# Reading the interface between a nanobody and P-II

The starting design is a nanobody (VHH) that sets all three of its binding loops, CDR1 to CDR3, against nitrogen regulatory protein P-II from Synechococcus elongatus. Every structure and binding outcome here is computed, not measured in a laboratory.

Target sequence: MKKIEAIIRPFKLDEVKIALVNAGIVGMTVSEVRGFGRQKGQTERYRGSEYTVEFLQKLKLEIVVEDAQVDTVIDKIVAAARTGEIGDGKIFVSPVDQTIRIRTGEKNADAI

Starting binder sequence: DVQLVESGGGLVQAGGSLRLSCAASGFILKVYYDYWGRQAPGKGREWVSDIGHLFGTTYYASSVKGRFTISRDNAKNTLYLQMNNLKPEDTALYYCVKVTARNGKEEEVWGQGTQVTVSS

Predicted starting complex, target first:
């Protein structure tokens, strides 16, 4: 199993959620986070400069899927979240050794 | 045509308080997050605080944390910044930004700002 962490623009949440639900992904966690975003071609320093130096709000989605679904889920998130501009975010994929449904004790594939 | 209007600035002595407000002059379909920034004379822009619309998660610059509180009134679509224990270094033009989307693209709506002057 893999955990997919996707950092996306807040206004793309609904489109990403719809794409994932249509692909059969119903278990996801969303958190409000800050991403460090810069405009293309700018040089920035942390000194209160007149450039865009602020951390931008992003959303983090966390999804656990079986290995066979990883590429499909990545493709759907990318297609739904992309604007083509710097700051669209990133996706991280990491292994998950064990998943446990708290209510039932079901494990791994049975827990997702 | 939508503009943001900041208010509540003014002259205050060090240690004092002000409450800034930011309201839209018209309708914005959906706001995804809001923030306050400031610009001191002769300096660049500094991000101050933001708040998310999904869960209301707040963040603060280290220079204002514990003294400033960001909040929203969803019914009035108004953003606030409560500023307590003001210091001369807080003197700046304070501006709000609402982040929205139109035609599949992210859009920032900016105000002109409200002046805060803290005397020693």
């Amino acid at each position: 199993m893999k955990k997919i962490e996707a950092i996306i623009r807040p206004f793309k949440l609904d489109e990403v959620k719809i794409a994932l639900v249509n692909a059969g992904i119903v278990g996801m966690t969303v958190s409000e986070v800050r991403g460090f975003g810069r405009q293309k071609g700018q040089t920035e320093r942390y000194r209160g400069s007149e450039y865009t130096v602020e951390f931008l709000q992003k959303l983090k989605l966390e999804i656990v899927v079986e290995d066979a679904q990883v590429d499909t889920v990545i493709d759907k998130i990318v297609a739904a979240a992309r604007t083509g501009e710097i700051g669209d975010g990133k996706i991280f994929v990491s292994p998950v050794d064990q998943t446990i449904r708290i209510r039932t004790g079901e494990k791994n594939a049975d827990a997702i | 045509d939508v503009q943001l209007v900041e208010s509540g600035g003014g002259l205050v002595q060090a240690g004092g308080s002000l409450r800034l407000s930011c309201a839209a002059s018209g309708f914005i379909l959906k706001v995804y997050y809001d923030y306050w920034g400031r610009q001191a004379p002769g300096k660049g822009r500094e991000w101050v605080s933001d708040i998310g619309h999904l869960f209301g998660t707040t963040y603060y610059a280290s220079s204002v944390k514990g003294r400033f509180t960001i909040s929203r009134d969803n019914a009035k679509n108004t953003l606030y910044l409560q500023m307590n224990n003001l210091k001369p270094e807080d003197t700046a033009l304070y501006y709000c930004v609402k982040v929205t989307a139109r035609n599949g693209k992210e859009e920032e709506v900016w105000g002109q700002g409200t002046q805060v002057t803290v005397s020693s």

Numbering runs sequentially along each chain, not by an antibody scheme.

In CDR1, binder Y32 rests on target P10 and F11, binder Y33 rests on target P10 and Q57, and binder K30 forms a salt bridge with target D14. From CDR3, binder A101 and E106 also lie against target F11, and E106 pairs with target R9.

In CDR2, binder residues 54 to 57 make backbone hydrogen bonds to target E32, while binder L54 nestles against target L13 and L59. Binder W47, D50 and Y59 gather around target R34.

## CDR3 beside target F11

Q: Might the A101W variant be expected to bind the target more poorly?

A: Yes, far poorer binding is expected, and the starting design remains the running best. The small alanine in CDR3 sits directly against target F11. With tryptophan, the binder cannot be placed reliably, so there are no new contacts to examine. A reasonable inference is that the large ring has no room.

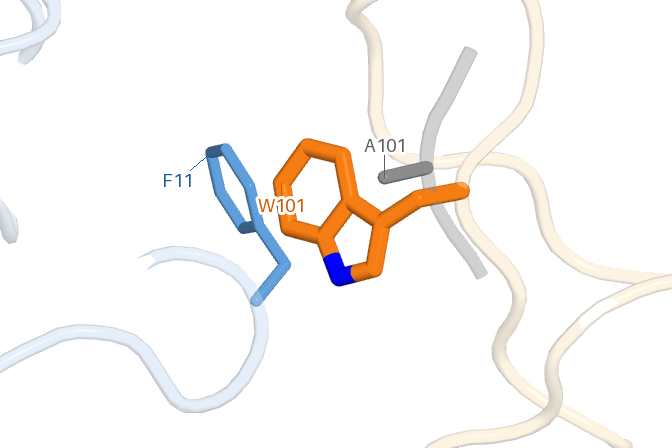
A101W beside target F11, with the old side chain in gray, the new one in orange and the target in blue. Throughout, dashed lines are the polar contacts of just the one model drawn; the text goes by what most predictions agree on, which may be fewer bonds.

Q: Is the G104D, E107Y, E108Y variant predicted to be a stronger binder than the running best?

A: Yes, slightly stronger in the model, and all three CDR3 substitutions are carried forward. Binder G104 only grazes target F11, whereas D104 forms a salt bridge with target K12, though it also approaches the like charge of target E15. Binder position 107 has no stable contact either way, and Y108 gains a light touch on target L56. This step cannot assign the credit to any one substitution.

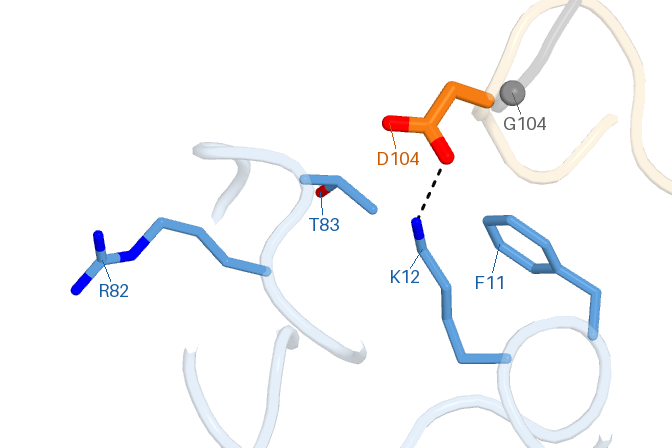
G104D with target F11, K12, R82 and T83.

## CDR1 around target P10

Q: Does Y33N reduce the binder's predicted affinity for the target?

A: No, predicted affinity seems steady, and the running best is unchanged. The shorter asparagine still lies against target Q57 but no longer reaches target P10. Elsewhere, binder Y59 loses its hydrogen bond to the backbone of target E32, while contacts appear with target Y51 and V53. These changes may offset one another.

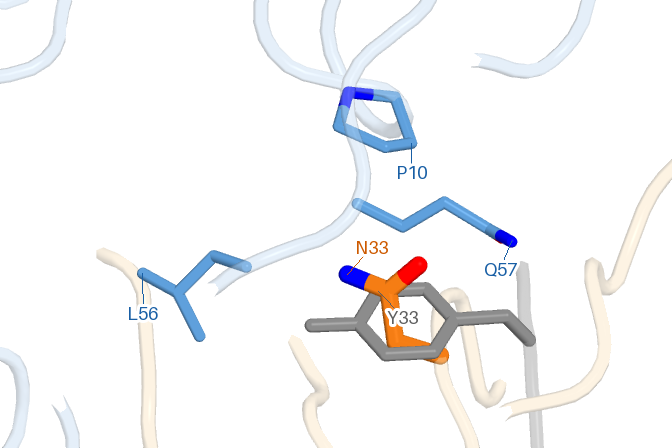
Y33N with target P10, L56 and Q57.

Q: Does modelled binding survive Y32Q intact?

A: Yes, it is predicted to hold about level, and the substitution is not kept. Glutamine lies against target P10 and F11 as tyrosine does, and adds a hydrogen bond to the F11 backbone, although binder Y33 and L54 lose some packing. An aromatic ring seems dispensable if another side chain covers the same surface.

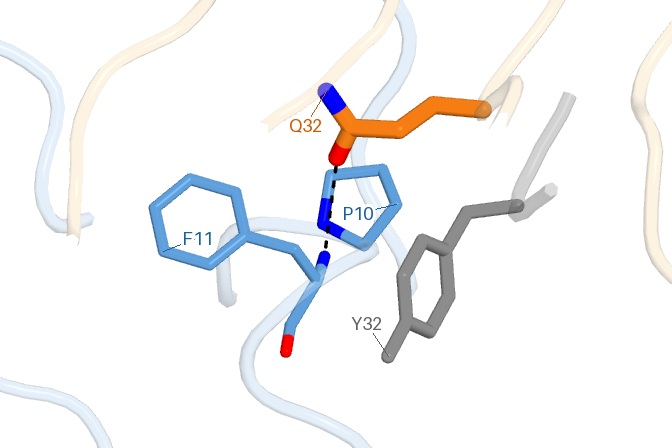
Y32Q with target P10 and F11.

Q: Could Y33M cost the binder some of its predicted grip on the target?

A: No, the computed grip stays much as before, and the running best keeps tyrosine. Like asparagine, methionine holds on to target Q57 and gives up target P10. Since polar and hydrophobic replacements fare alike, this position appears tolerant and its P10 contact optional.

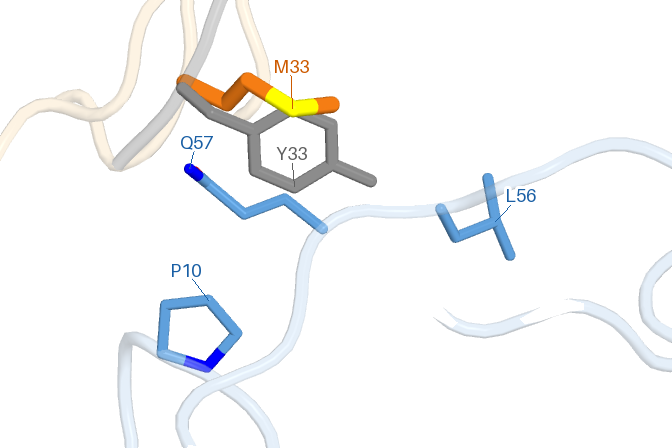
Y33M with target P10, L56 and Q57.

## The loops at target E32 and K12

Q: Is tighter or looser binding expected after T57R?

A: Looser, by prediction, so threonine stays. In CDR2, binder T57 packs against target E32 and hydrogen-bonds to it through both backbone and side chain. Arginine keeps the packing and backbone bond but loses the side-chain bond, and forms no salt bridge despite its opposite charge. The short hydroxyl group probably fits this spot better than a long cationic chain.

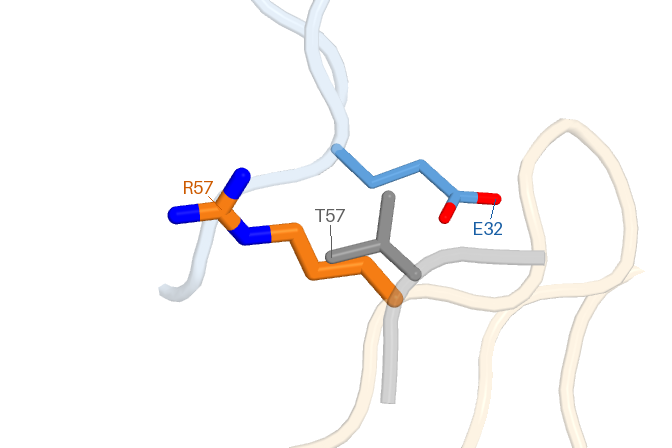
T57R with target E32.

Q: Might the D104Y variant be expected to bind the target more poorly?

A: No, predicted binding is similar, and D104 remains. Tyrosine gives up the CDR3 salt bridge to target K12 and merely brushes target F11 and T83. New packing elsewhere, including binder K105 on target E85, may compensate, or the bridge may be worth little with target E15 so near the aspartate.

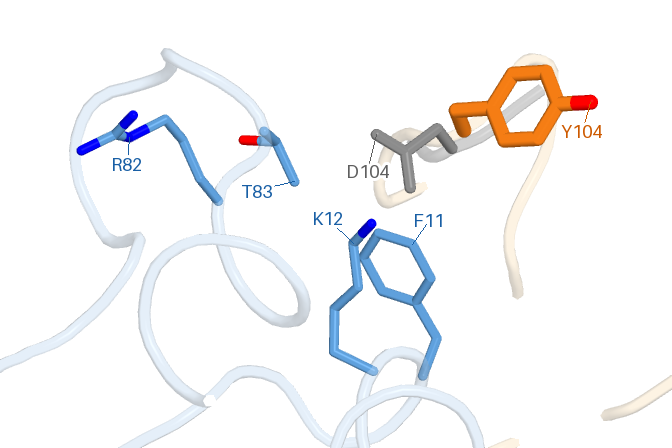
D104Y with target F11, K12, R82 and T83.

## Across the three loops

Q: Is the D34E variant predicted to be a stronger binder than the running best?

A: Yes, stronger binding is predicted, and E34 is carried forward. This CDR1 side chain keeps its charge and grows by one methylene group. Neither version makes a lasting contact with the target, so the contacts do not explain the gain.

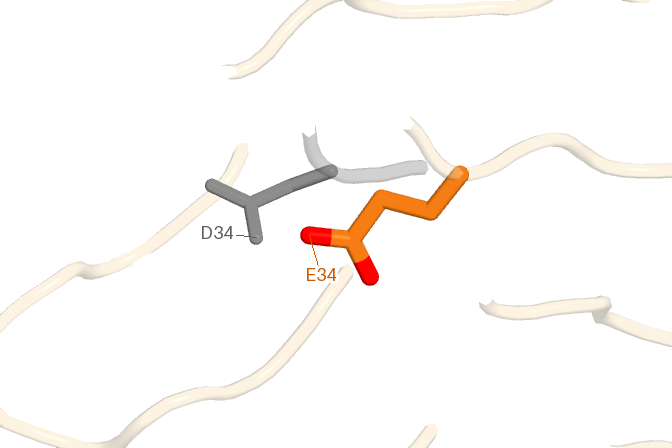
D34E, with no target residue near enough to be drawn.

Q: Do Y33N, F55G and Y108K together reduce the binder's predicted affinity?

A: Yes, computed affinity decreases, and none is kept. Binder N33 only skims target L56 and Q57. In CDR2, G55 retains the backbone bond to target E32 but loses the phenylalanine's packing on target V30 and E32. In CDR3, Y108, which by now hydrogen-bonds to target Q39 and leans on Q42, gives way to a lysine that pairs with target E44 and lies against E54.

The binder also shifts on the target. Y33N alone is neutral in an earlier background, which casts suspicion on the other substitutions or the combination.

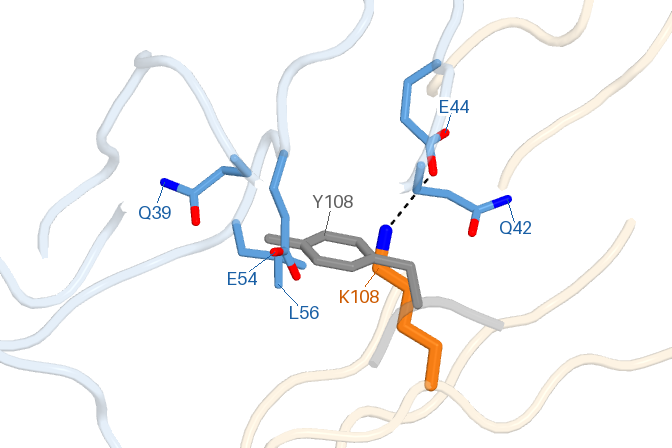
Y108K with target Q39, Q42, E44, E54 and L56.

Q: Does modelled binding survive L54Y intact?

A: No, it is predicted to weaken, so leucine stays. This CDR2 leucine fits against target L13, E32 and L59. Tyrosine keeps the L13 and L59 contacts and the backbone bond to E32, but trades packing on E32 for packing on target P10 and a hydrogen bond to its backbone. The pose moves, suggesting that the larger ring fits only by displacing the binder.

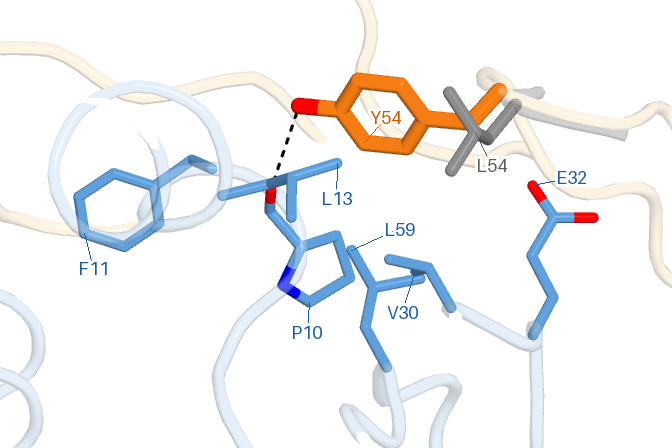
L54Y with target P10, F11, L13, V30, E32 and L59.

Q: Could Y35L, G52H and E106Q together cost the binder some of its predicted grip?

A: Yes, the modelled grip loosens greatly, and all three are discarded. Beforehand, binder Y35 in CDR1 lightly touches target E54, and binder G52 in CDR2 grazes target E32 and Q57. Binder E106 pairs with target R9, rests on F11 and hydrogen-bonds to Q39. The variant has no dependable pose. Removing the charge at 106 or crowding position 52 could be responsible, but the effects cannot be separated.

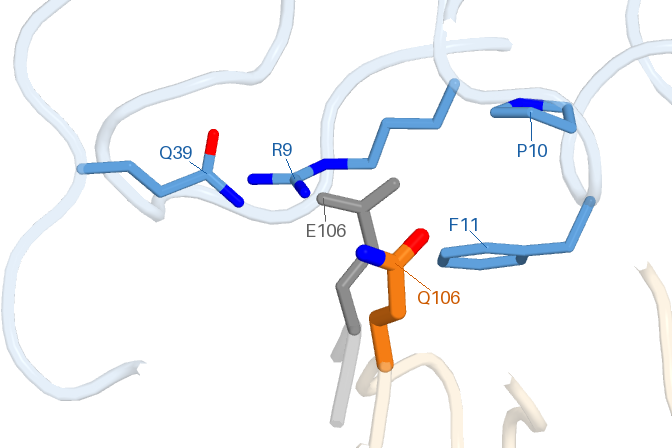
E106Q with target R9, P10, F11 and Q39.

Q: Is tighter or looser binding expected after V31T, E106R and Y108E?

A: Far looser binding is expected, and the running best stands. Binder V31 in CDR1 has no steady contact to lose, but E106R puts a positive charge where target R9 had an acidic partner, and Y108E removes the ring lying on target Q42. Again, no trustworthy pose emerges. The starting design tolerates E108, and this step shares the loss of E106 with the previous one, so position 106 is the leading suspect, though it is never changed alone.

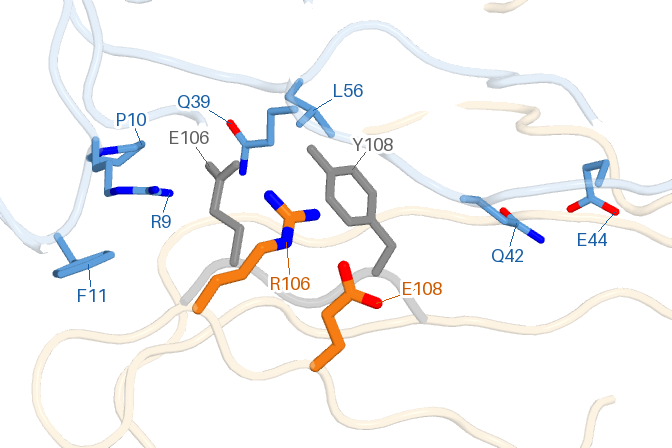
E106R and Y108E with target residues including R9, F11, Q39 and Q42.

## CDR1 on either side of Y32 and Y33

Q: Might the L29Y variant be expected to bind the target more poorly?

A: No, it is predicted to bind better, and Y29 joins the running best. Neither leucine nor tyrosine touches the target consistently. Elsewhere, binder V2 gains a backbone hydrogen bond to target Y46, binder Q3 settles on target R47, and the salt bridge from binder K30 to target D14, which had lapsed, returns. The effect may be indirect, through how CDR1 and the nearby N-terminus sit.

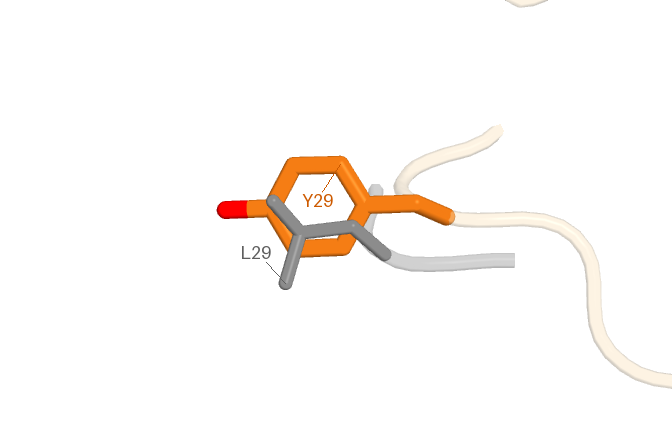
L29Y, with no target residue close enough to appear.

Q: Is the Y35W variant predicted to be a stronger binder than the running best?

A: No, it is probably weaker in the model, and is not kept. Binder Y35 now lies against target E54 and F55, while tryptophan only grazes E54. The contacts just gained by binder V2, Q3 and K30 also vanish, though others appear with target T52 and L56. The bulkier ring may fit this surface less well.

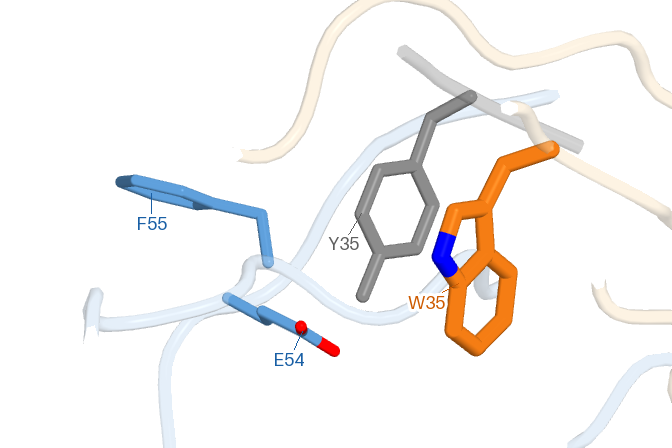
Y35W with target E54 and F55.

## The loops at target F11 and V30

Q: Does K105V reduce the binder's predicted affinity for the target?

A: Yes, predicted affinity falls, so lysine stays. Both residues make only glancing contact from CDR3 with target F11, so local contacts offer no explanation. Farther away, binder V2, Q3 and K30 lose their partners as binder R45 engages target E44 and Y51, which hints at an indirect effect.

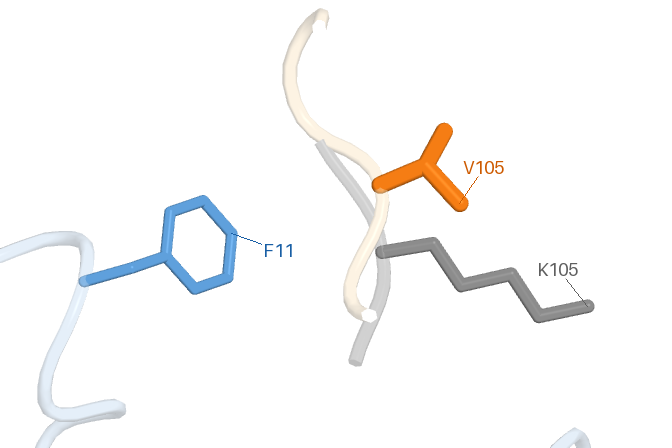
K105V with target F11.

Q: Does modelled binding survive F55K intact?

A: Yes, and it is predicted to improve, so K55 is carried forward. Lysine preserves both the CDR2 backbone bond to target E32 and the packing against it. Contact with target V30 passes to binder L54. Unlike glycine, lysine has a long aliphatic stem to pack with, and its charge may suit the acidic E32, although no salt bridge appears.

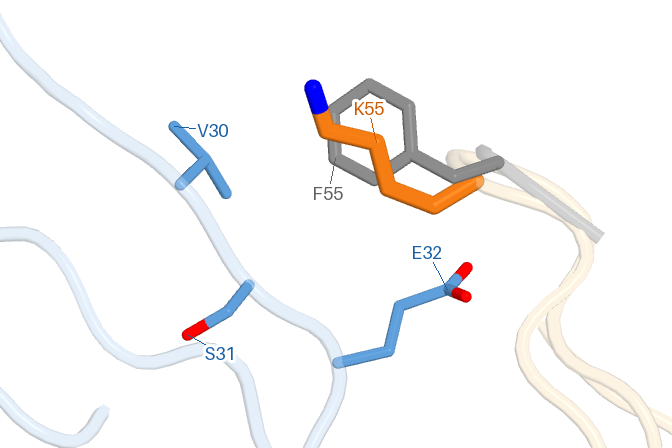
F55K with target V30, S31 and E32.

## The whole interface

The best design overall carries L29Y, D34E, F55K, G104D, E107Y and E108Y. It is predicted to bind far better than the start, with a confidently modelled interface.

Final binder sequence: DVQLVESGGGLVQAGGSLRLSCAASGFIYKVYYEYWGRQAPGKGREWVSDIGHLKGTTYYASSVKGRFTISRDNAKNTLYLQMNNLKPEDTALYYCVKVTARNDKEYYVWGQGTQVTVSS

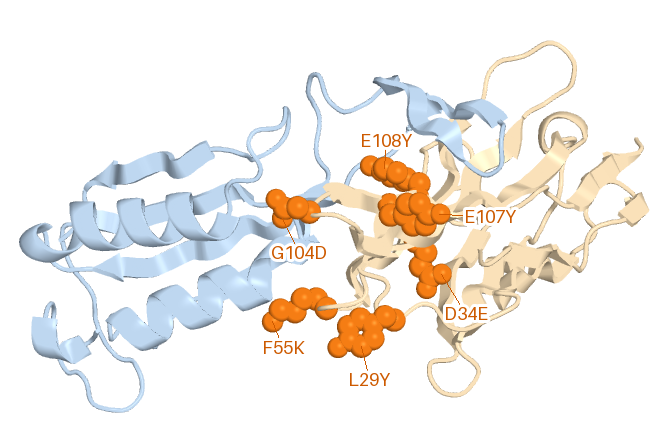
The final complex, with the target in pale blue, the binder in pale orange and the side chains that differ from the start as orange spheres.

The predictions favor a CDR2 whose backbone bonds to target E32, with leucine at binder position 54, lysine at 55 and threonine's short hydroxyl at 57. Around target R9 and F11, they favor a small residue at binder position 101 and, on evidence from combined substitutions only, an acidic one at 106. Binder Y35 is probably worth keeping against target E54 and F55. In the final model, binder residues 107 to 110 also spread over target E44, Y46, Y51 and V53.

Binder positions 32, 33 and 104 tolerate the single replacements tried, while Y29, E34 and K105 are favored despite little or no direct contact. The changes to avoid are large rings at 54 and 101, arginine at 57, valine at 105 and, most likely, loss of the negative charge facing target R9.